Sequence Variation in a Minibinder Against a Nicotinamidase-Related Amidase

The target was a nicotinamidase-related amidase from Actinomycetes, or possibly one domain of it. Its binding site consisted mostly of loops, with contributions from helices and a strand, and mixed nonpolar side chains with arginines and glutamates.

Target sequence: MPTMIISMTTALVLIDLMPRIIALPVAPHSGQQVLERCGRLAKAFRANDHPVVLVRVERPNVSEQPPGSDFADGLVQPDDIVVVKRTIGAFHNTDLHDQLQSRGVNTLVLAGLVTTMGVESTARAASDYGYELEFVADAMSGLAAEEHKFTIEKIFPRFGKVQNTDAYDH

Starting binder, 68 residues in three helices: NELDELFEAWFKALKELAKKGYISKEEFEKMKKVFEEYKKLAKIGDPEDAYYKFSYKIFRNVVIGVDH

Folding the sequences together gives this model.
């Protein structure tokens, strides 16, 4: 085992691309636009052998999840990592950190729904774990356009790099 | 105005979620009451504050469920 070599890899983490959440009236980008852009990101990451993590949320304390609780059709591929959360953030009481560490991941590229909730909560926890962060601003959307804009312009730059989908289209 | 349009967009989305079965009838009726409550608060108080609280409450109910 190389003593001084740390595996430097970047993982894509996509938050809550599920029909019932995609259907919400998010802004400035529609849920469908976010889904399409996240699909492009996932394709680019897989093509470059980077891990793709898909996070979905389950409601706690129910015997059955509502319709629309699976990932959007065609999003998941066989080698993708699936994480199921029961809170707003993706790290709390999940195996996300373990899955990332087992693959030597040190950098997360975050996208999905919604900017100020699951995405931001996951980002803040990731920062506490010491991950480097990149944010794909046009592959997210918020409860209001001004909330999204504030977060993209004022919050996320404190935690990492803010990019657009086209930066990853290789 | 723009906030009124946002309130109505959320209510329209709730109706569509209910039609698709993404939320139950009981959940829709609870969220409809929340919509009506916060629409009132927007009229008599700070409409931005009312919208932000409303949208968060609906979002959280759709994501995690109505027991919050």
């Amino acid at each position: 085992m190389p003593t001084m070599i740390i595996s430097m890899t970047t993982a894509l983490v996509l938050i809550d691309l599920m029909p019932r959440i995609i259907a919400l009236p998010v802004a400035p980008h529609s849920g469908q636009q976010v889904l399409e852009r996240c699909g492009r990101l996932a394709k680019a990451f897989r093509a470059n052998d980077h891990p793709v993590v898909l996070v979905r949320v389950e409601r706690p304390n129910v015997s059955e999840q509502p319709p629309g609780s699976d990932f959007a059709d065609g999003l998941v591929q066989p080698d993708d990592i699936v994480v199921v959360k029961r809170t707003i953030g993706a790290f709390h009481n999940t195996d996300l950190h373990d899955q990332l560490q087992s693959r030597g991941v040190n950098t997360l590229v975050l996208a999905g729904l919604v900017t100020t909730m699951g995405v931001e909560s996951t980002a803040r926890a990731a920062s506490d774990y010491g991950y480097e962060l990149e944010f794909v601003a046009d592959a997210m959307s918020g409860l209001a356009a001004e909330e999204h804009k504030f977060t993209i312009e004022k919050i996320f730059p404190r935690f990492g790099k803010v990019q657009n989908t086209d930066a990853y289209d290789h | 105005n723009e906030l009124d349009e946002l309130f109505e967009a959320w209510f329209k989305a709730l109706k569509e979620l209910a039609k698709k079965g993404y939320i139950s009838k009981e959940e829709f009726e609870k969220m409809k009451k929340v919509f009506e409550e916060y629409k009132k608060l927007a009229k008599i108080g700070d409409p931005e504050d009312a919208y932000y609280k409303f949208s968060y409450k609906i979002f959280r109910n759709v994501v995690i469920g109505v027991d919050h």

The binder's first helix and the following loop lay against the target from Pro19 to Pro25. Its second helix supplied a salt bridge from Glu27 to target Arg59, and its third helix made most of the remaining contacts. All structures and effects described here were computed, and none was measured. Each candidate was made from the incumbent, the best design up to that point, and compared with it.

The first candidate had lysine in place of Leu17, threonine in place of Ser55 and valine in place of Ile64. Leu17 had rested on target Arg20, Ser55 had grazed target Leu143, and Ile64 had met target Pro60, Thr87 and Ile88. Predicted binding was much weaker. Lys17 formed hydrogen bonds to the backbone of target Arg20 and Ala23, but Val64 retained only Thr87. The smaller valine probably left nonpolar surface uncovered, although the three effects could not be separated.

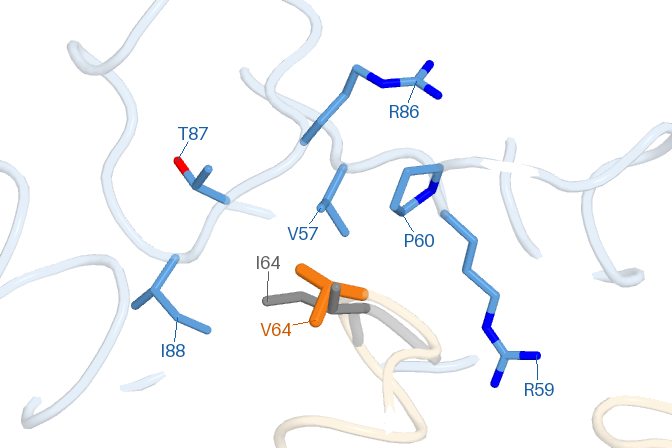
Valine in place of Ile64 near target Pro60, Thr87 and Ile88, with the old side chain gray, the new one orange and the target's residues blue. Here and below, any dashes link polar atoms that lie close in one sampled model; the text goes by what most predictions agree on, which may be fewer bonds.

Next came tyrosine in place of Ile23, a loop residue that brushed target Arg59, and methionine in place of Val63, which lay against target Ile21 and Val57. Predicted binding hardly changed, and the incumbent stayed. Tyr23 remained peripheral, while Met63 kept Val57 and exchanged Ile21 for target Ile88. One nonpolar contact seemed to have paid for another.

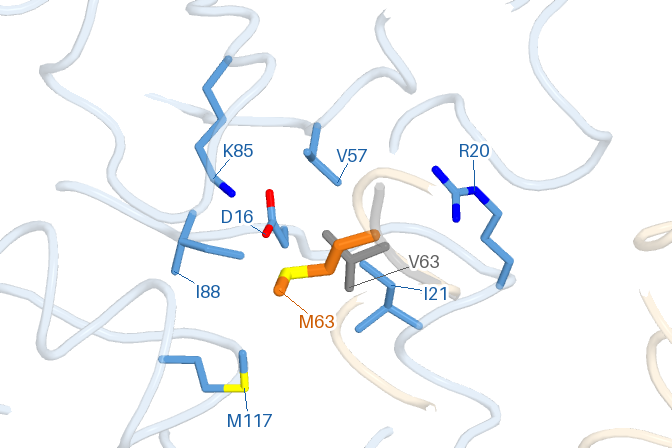
Methionine in place of Val63, with target Ile21, Val57 and Ile88.

The third candidate carried asparagine in place of Glu48, which had no consistent partner, and tyrosine in place of Phe59, which sat among target Leu24, Val114, Met117 and Leu143. The pair was expected neither to help nor to hurt, and was not kept. Asn48 found no partner either. Tyr59 held all but Leu24, and binder Val62 lost a backbone hydrogen bond to target Arg59. The added hydroxyl appeared tolerable but unrewarded.

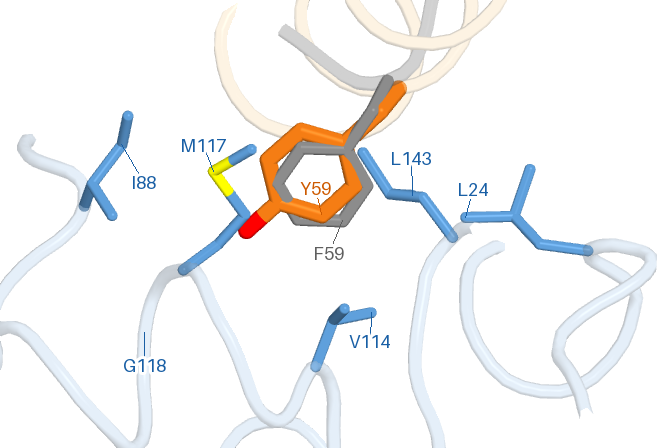
Tyrosine in place of Phe59, with target Leu24, Val114, Met117 and Leu143.

The same two positions then received arginine in place of Glu48 and valine in place of Phe59, along with serine in place of Gly65, which lightly touched target Arg59. These mutations were expected to hurt considerably. Arg48 and Ser65 added no contacts, and Val59 no longer reached target Val114. A short branched side chain probably could not fill the space of an aromatic ring, though the loss of glycine's backbone freedom may also have mattered.

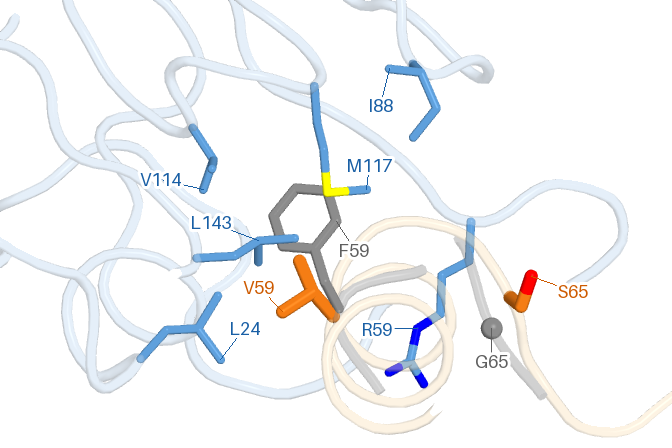
Valine in place of Phe59 and serine in place of Gly65, with target Arg59, Val114, Met117 and Leu143.

On the first helix, a candidate put tyrosine in place of Trp10 and tryptophan in place of Leu17. Trp10 had covered target Leu24, Pro25 and Leu143, and Leu17 had met target Arg20. Predicted binding was weaker. Both new residues made hydrogen bonds to the target backbone, and Trp17 reached Leu24. However, binder Tyr10 and Phe59 lacked their Leu24 contacts, and binder Val62 lost its hydrogen bond to Arg20. Moving bulk along the helix may have disturbed the surrounding fit.

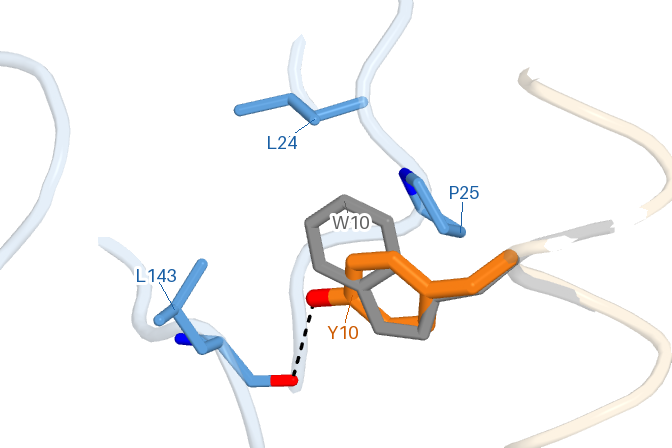
Tyrosine in place of Trp10, with target Leu24, Pro25 and Leu143.

Another candidate combined phenylalanine in place of Tyr22, lysine in place of Ile23 and arginine in place of Asn61. Tyr22 had nestled among target Pro19, Arg20, Pro67 and Gly68, while the other two skimmed target Arg59. Binding was predicted to be far weaker. The binder could not be placed reliably on the target, so no contacts were available to explain this. Repulsion between two new positive charges and Arg59 was one possibility, and loss of the tyrosine hydroxyl another.

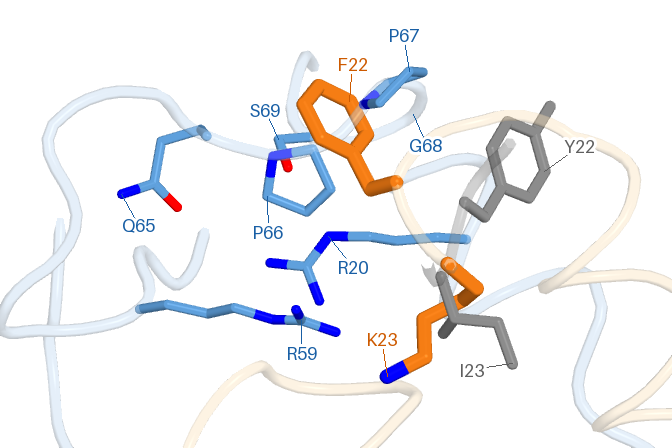
Phenylalanine in place of Tyr22 and lysine in place of Ile23, laid onto the incumbent's pose beside target Arg20, Arg59, Pro67 and Gly68.

Lysine in place of the unpartnered Glu48 was then tried alone. Predicted binding stayed about level, leaving the starting design as incumbent. Lys48 just reached target Glu146, and binder His68 settled against target Pro60. The charge reversal suited a neighboring glutamate, but so glancing an encounter probably contributed little.

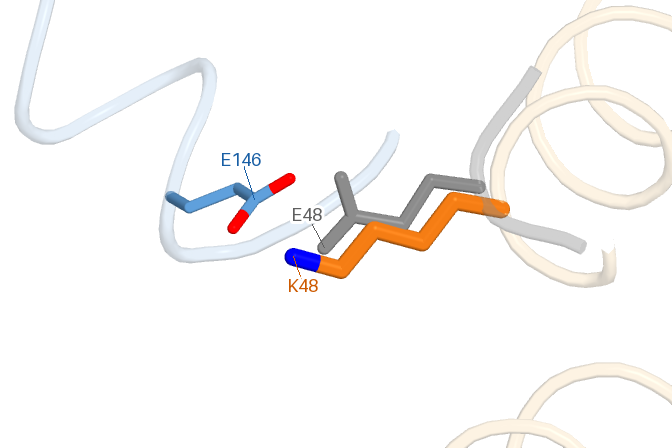
Lysine in place of Glu48, with target Glu146.

The eighth candidate repeated lysine in place of Glu48 and added phenylalanine in place of Tyr51, which had donated a hydrogen bond to the backbone of target Leu143. Predicted binding was stronger, and both mutations passed into a new incumbent. Phe51 lightly touched target Leu143 and Ala144, and Lys48 again grazed Glu146. Since lysine alone had made no difference, the gain pointed to Phe51, by itself or together with Lys48. The old hydrogen bond may not have repaid the cost of stripping water from the hydroxyl.

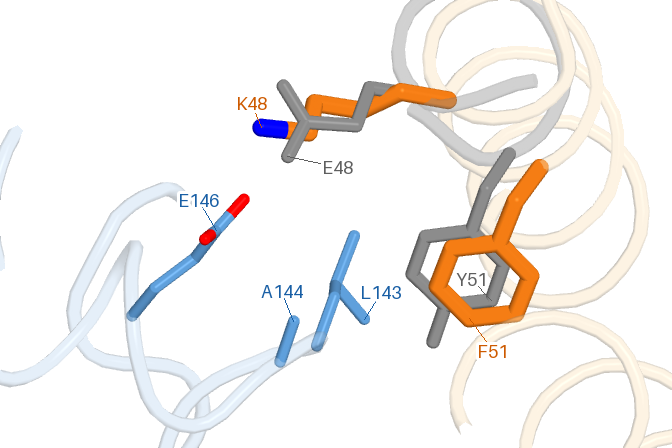
Phenylalanine in place of Tyr51 and lysine in place of Glu48, with target Leu143, Ala144 and Glu146.

Aspartate in place of Leu17 followed. In this incumbent, the leucine made only light contact with target Arg20, Ala23 and Leu24. The mutation was expected to hurt. Asp17 touched the same residues just as lightly, so the contacts did not explain the loss. Aspartate is a poor helix former, and its charge may have been unwelcome beside nonpolar groups despite the nearby arginine.

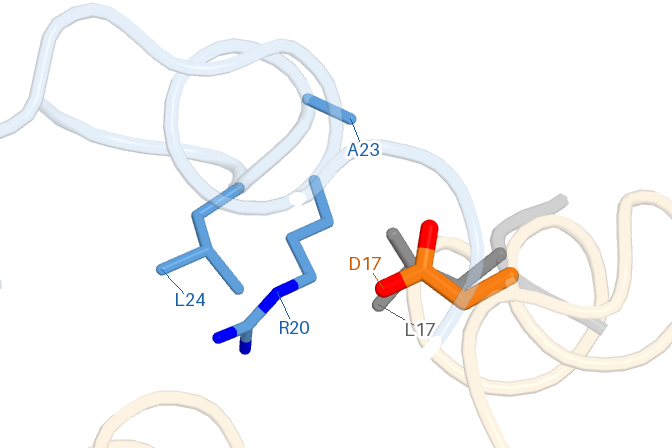
Aspartate in place of Leu17, with target Arg20, Ala23 and Leu24.

The next candidate had leucine in place of Ile64, which at this stage leaned on target Pro60 and Ile88. This mutation was expected to help, and it joined the incumbent. Leu64 kept only Ile88, while binder Phe59 recovered a contact with target Leu24 that had lapsed in the eighth candidate. The local contacts showed no obvious gain, but leucine favors helices more than isoleucine does and may have seated the third helix better.

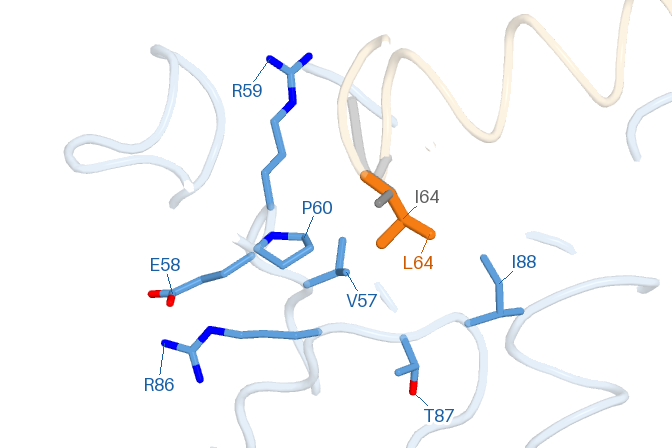
Leucine in place of Ile64, with target Val57, Pro60, Thr87 and Ile88.

Phenylalanine in place of Leu64 was then combined with tyrosine in place of Phe59 and glutamine in place of His68. Leu64 had touched target Ile88, Phe59 had occupied its nonpolar patch, and His68 had brushed target Pro60 and Asn61. No clear change in binding was predicted, and the incumbent stood. Phe64 spread across target Val57, Thr87 and Ile88, but Tyr59 lost target Leu24 and Gln68 had no lasting contact. Gains and losses may have cancelled.

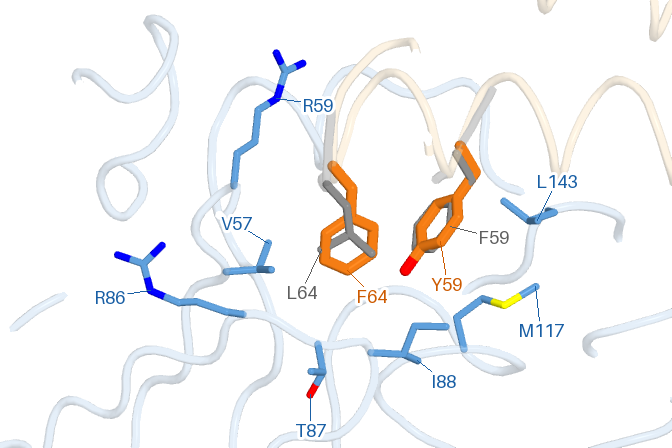
Phenylalanine in place of Leu64 and tyrosine in place of Phe59, with target Val57, Thr87, Ile88, Met117 and Leu143.

The twelfth candidate also carried phenylalanine in place of Leu64, now with leucine in place of Phe11, which had no regular target contact, and histidine in place of Tyr56, which lay on target Met117. Predicted binding strengthened, and all three mutations were carried forward. Phe64 contacted target Val57, Arg86, Thr87 and Ile88, His56 reached both Met117 and Leu143, and binder Val63 gained a backbone hydrogen bond to target Arg59. Leu11 stayed out of the interface. Broader packing was a plausible cause, but no single mutation could take the credit.

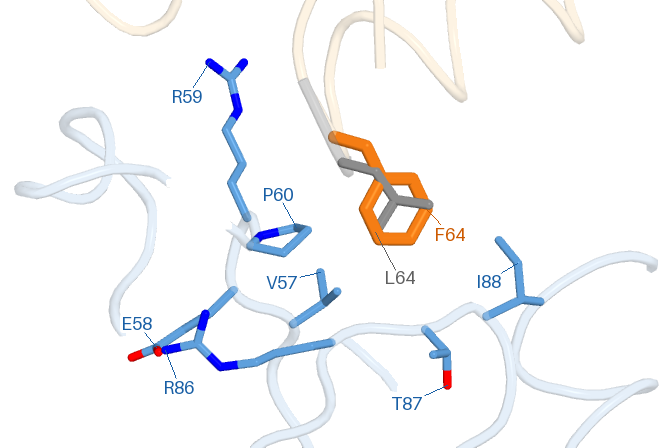
Phenylalanine in place of Leu64, with target Val57, Arg86, Thr87 and Ile88.

Tyrosine in place of Phe59 was next examined alone, with the original ring still among target Leu24, Val114, Met117 and Leu143. Predicted binding was essentially unchanged, so phenylalanine remained. Tyr59 once more gave up Leu24 and held the rest, suggesting that the ring did the work and the hydroxyl added nothing.

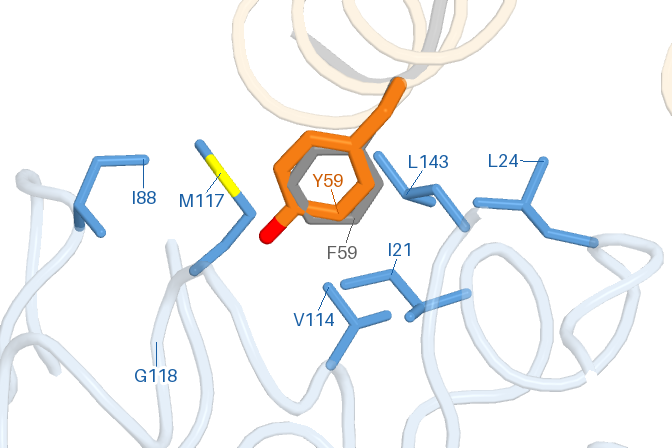
Tyrosine in place of Phe59, beside target Ile21, Leu24, Val114, Met117 and Leu143.

A further candidate had leucine in place of Ala13, leucine in place of Tyr22 and methionine in place of Tyr52. Ala13 had met target Pro25, and Tyr22 had bridged target Pro19 and Arg20 to Pro67 and Gly68. Tyr52 had lain against target Ala144 and Glu147 with a hydrogen bond to Glu146. Much weaker binding was predicted. Leu13 kept Pro25, but Leu22 held only Pro19 and a backbone hydrogen bond to Arg20, and Met52 merely grazed Glu147. Losing the two tyrosines probably loosened separate parts of the interface, in unknown proportions.

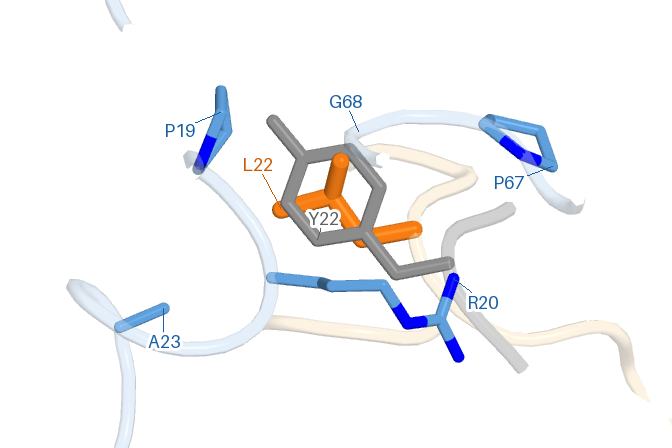
Leucine in place of Tyr22, with target Pro19, Arg20, Pro67 and Gly68.

Leucine in place of Val63 altered a residue that touched target Ile21 and Val57 and made backbone hydrogen bonds to target Arg20 and Arg59. The predicted effect was neutral, and valine stayed. Leu63 retained Ile21 and the bond to Arg59 but lost the other two interactions. As with methionine earlier, the position seemed to accept a larger nonpolar residue without benefit.

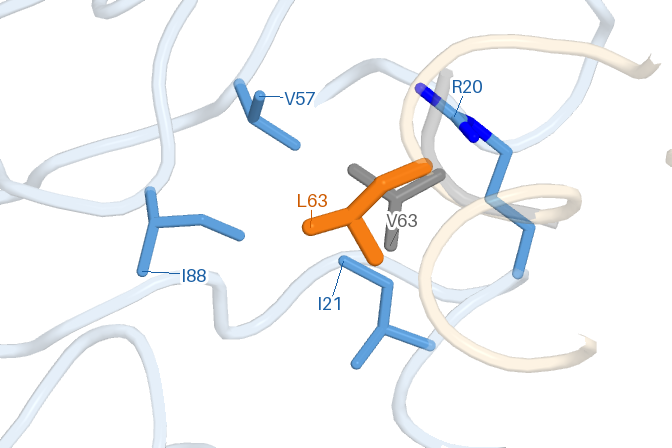
Leucine in place of Val63, with target Arg20, Ile21, Val57 and Ile88.

Glutamine in place of Phe51 removed a ring that lightly touched target Leu143 and Ala144. Predicted binding weakened. Gln51 made no persistent contact with the target. Taken with the earlier tyrosine, this suggested that a wholly nonpolar side chain suited the position, even though its contacts were slight.

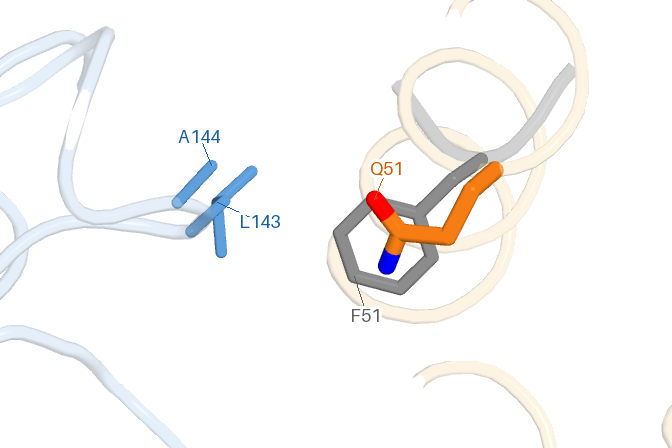
Glutamine in place of Phe51, with target Leu143 and Ala144.

The best design overall was the twelfth candidate, whose predicted binding was far stronger than that of the start and whose interface was modelled with confidence. It differed from the start by Leu11, Lys48, Phe51, His56 and Phe64, and its Lys48 formed a salt bridge with target Glu146.

Final sequence: NELDELFEAWLKALKELAKKGYISKEEFEKMKKVFEEYKKLAKIGDPKDAFYKFSHKIFRNVVFGVDH

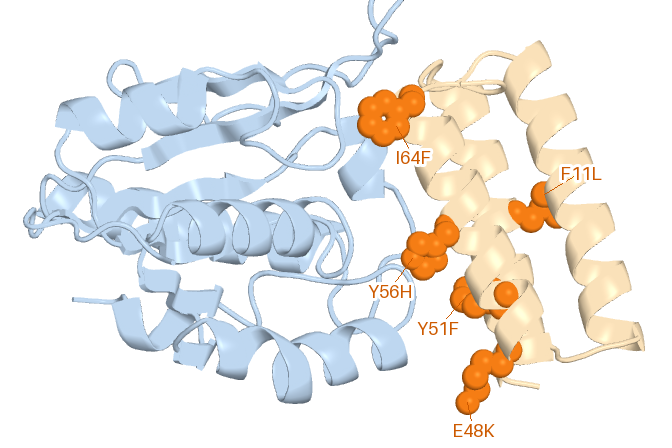
The whole final complex, with the target pale blue, the binder pale orange and the side chains that differ from the start as orange spheres.

For this target, the predictions favored a binder whose third helix offered broad nonpolar packing. That meant an aromatic ring at position 59 against target Val114, Met117 and Leu143, leucine or phenylalanine at 64 beside target Ile88, and phenylalanine at 51. Position 63 accepted valine, leucine or methionine. In the best design, binder Val62 and Val63 made backbone hydrogen bonds with target Arg20 and Arg59, while binder Trp10, Tyr22, Tyr52 and His56 supplied further ring contacts, although none of these four was varied alone. Binder Glu27 and Lys48 paired with opposite charges on the target.

The predictions disfavored aspartate in place of Leu17 and glutamine at 51. Less certainly, because the mutations came in groups, they also argued against valine at 59 or 64, replacing Trp10, Tyr22 or Tyr52, lysine or tryptophan at 17, and added positive charge near target Arg59.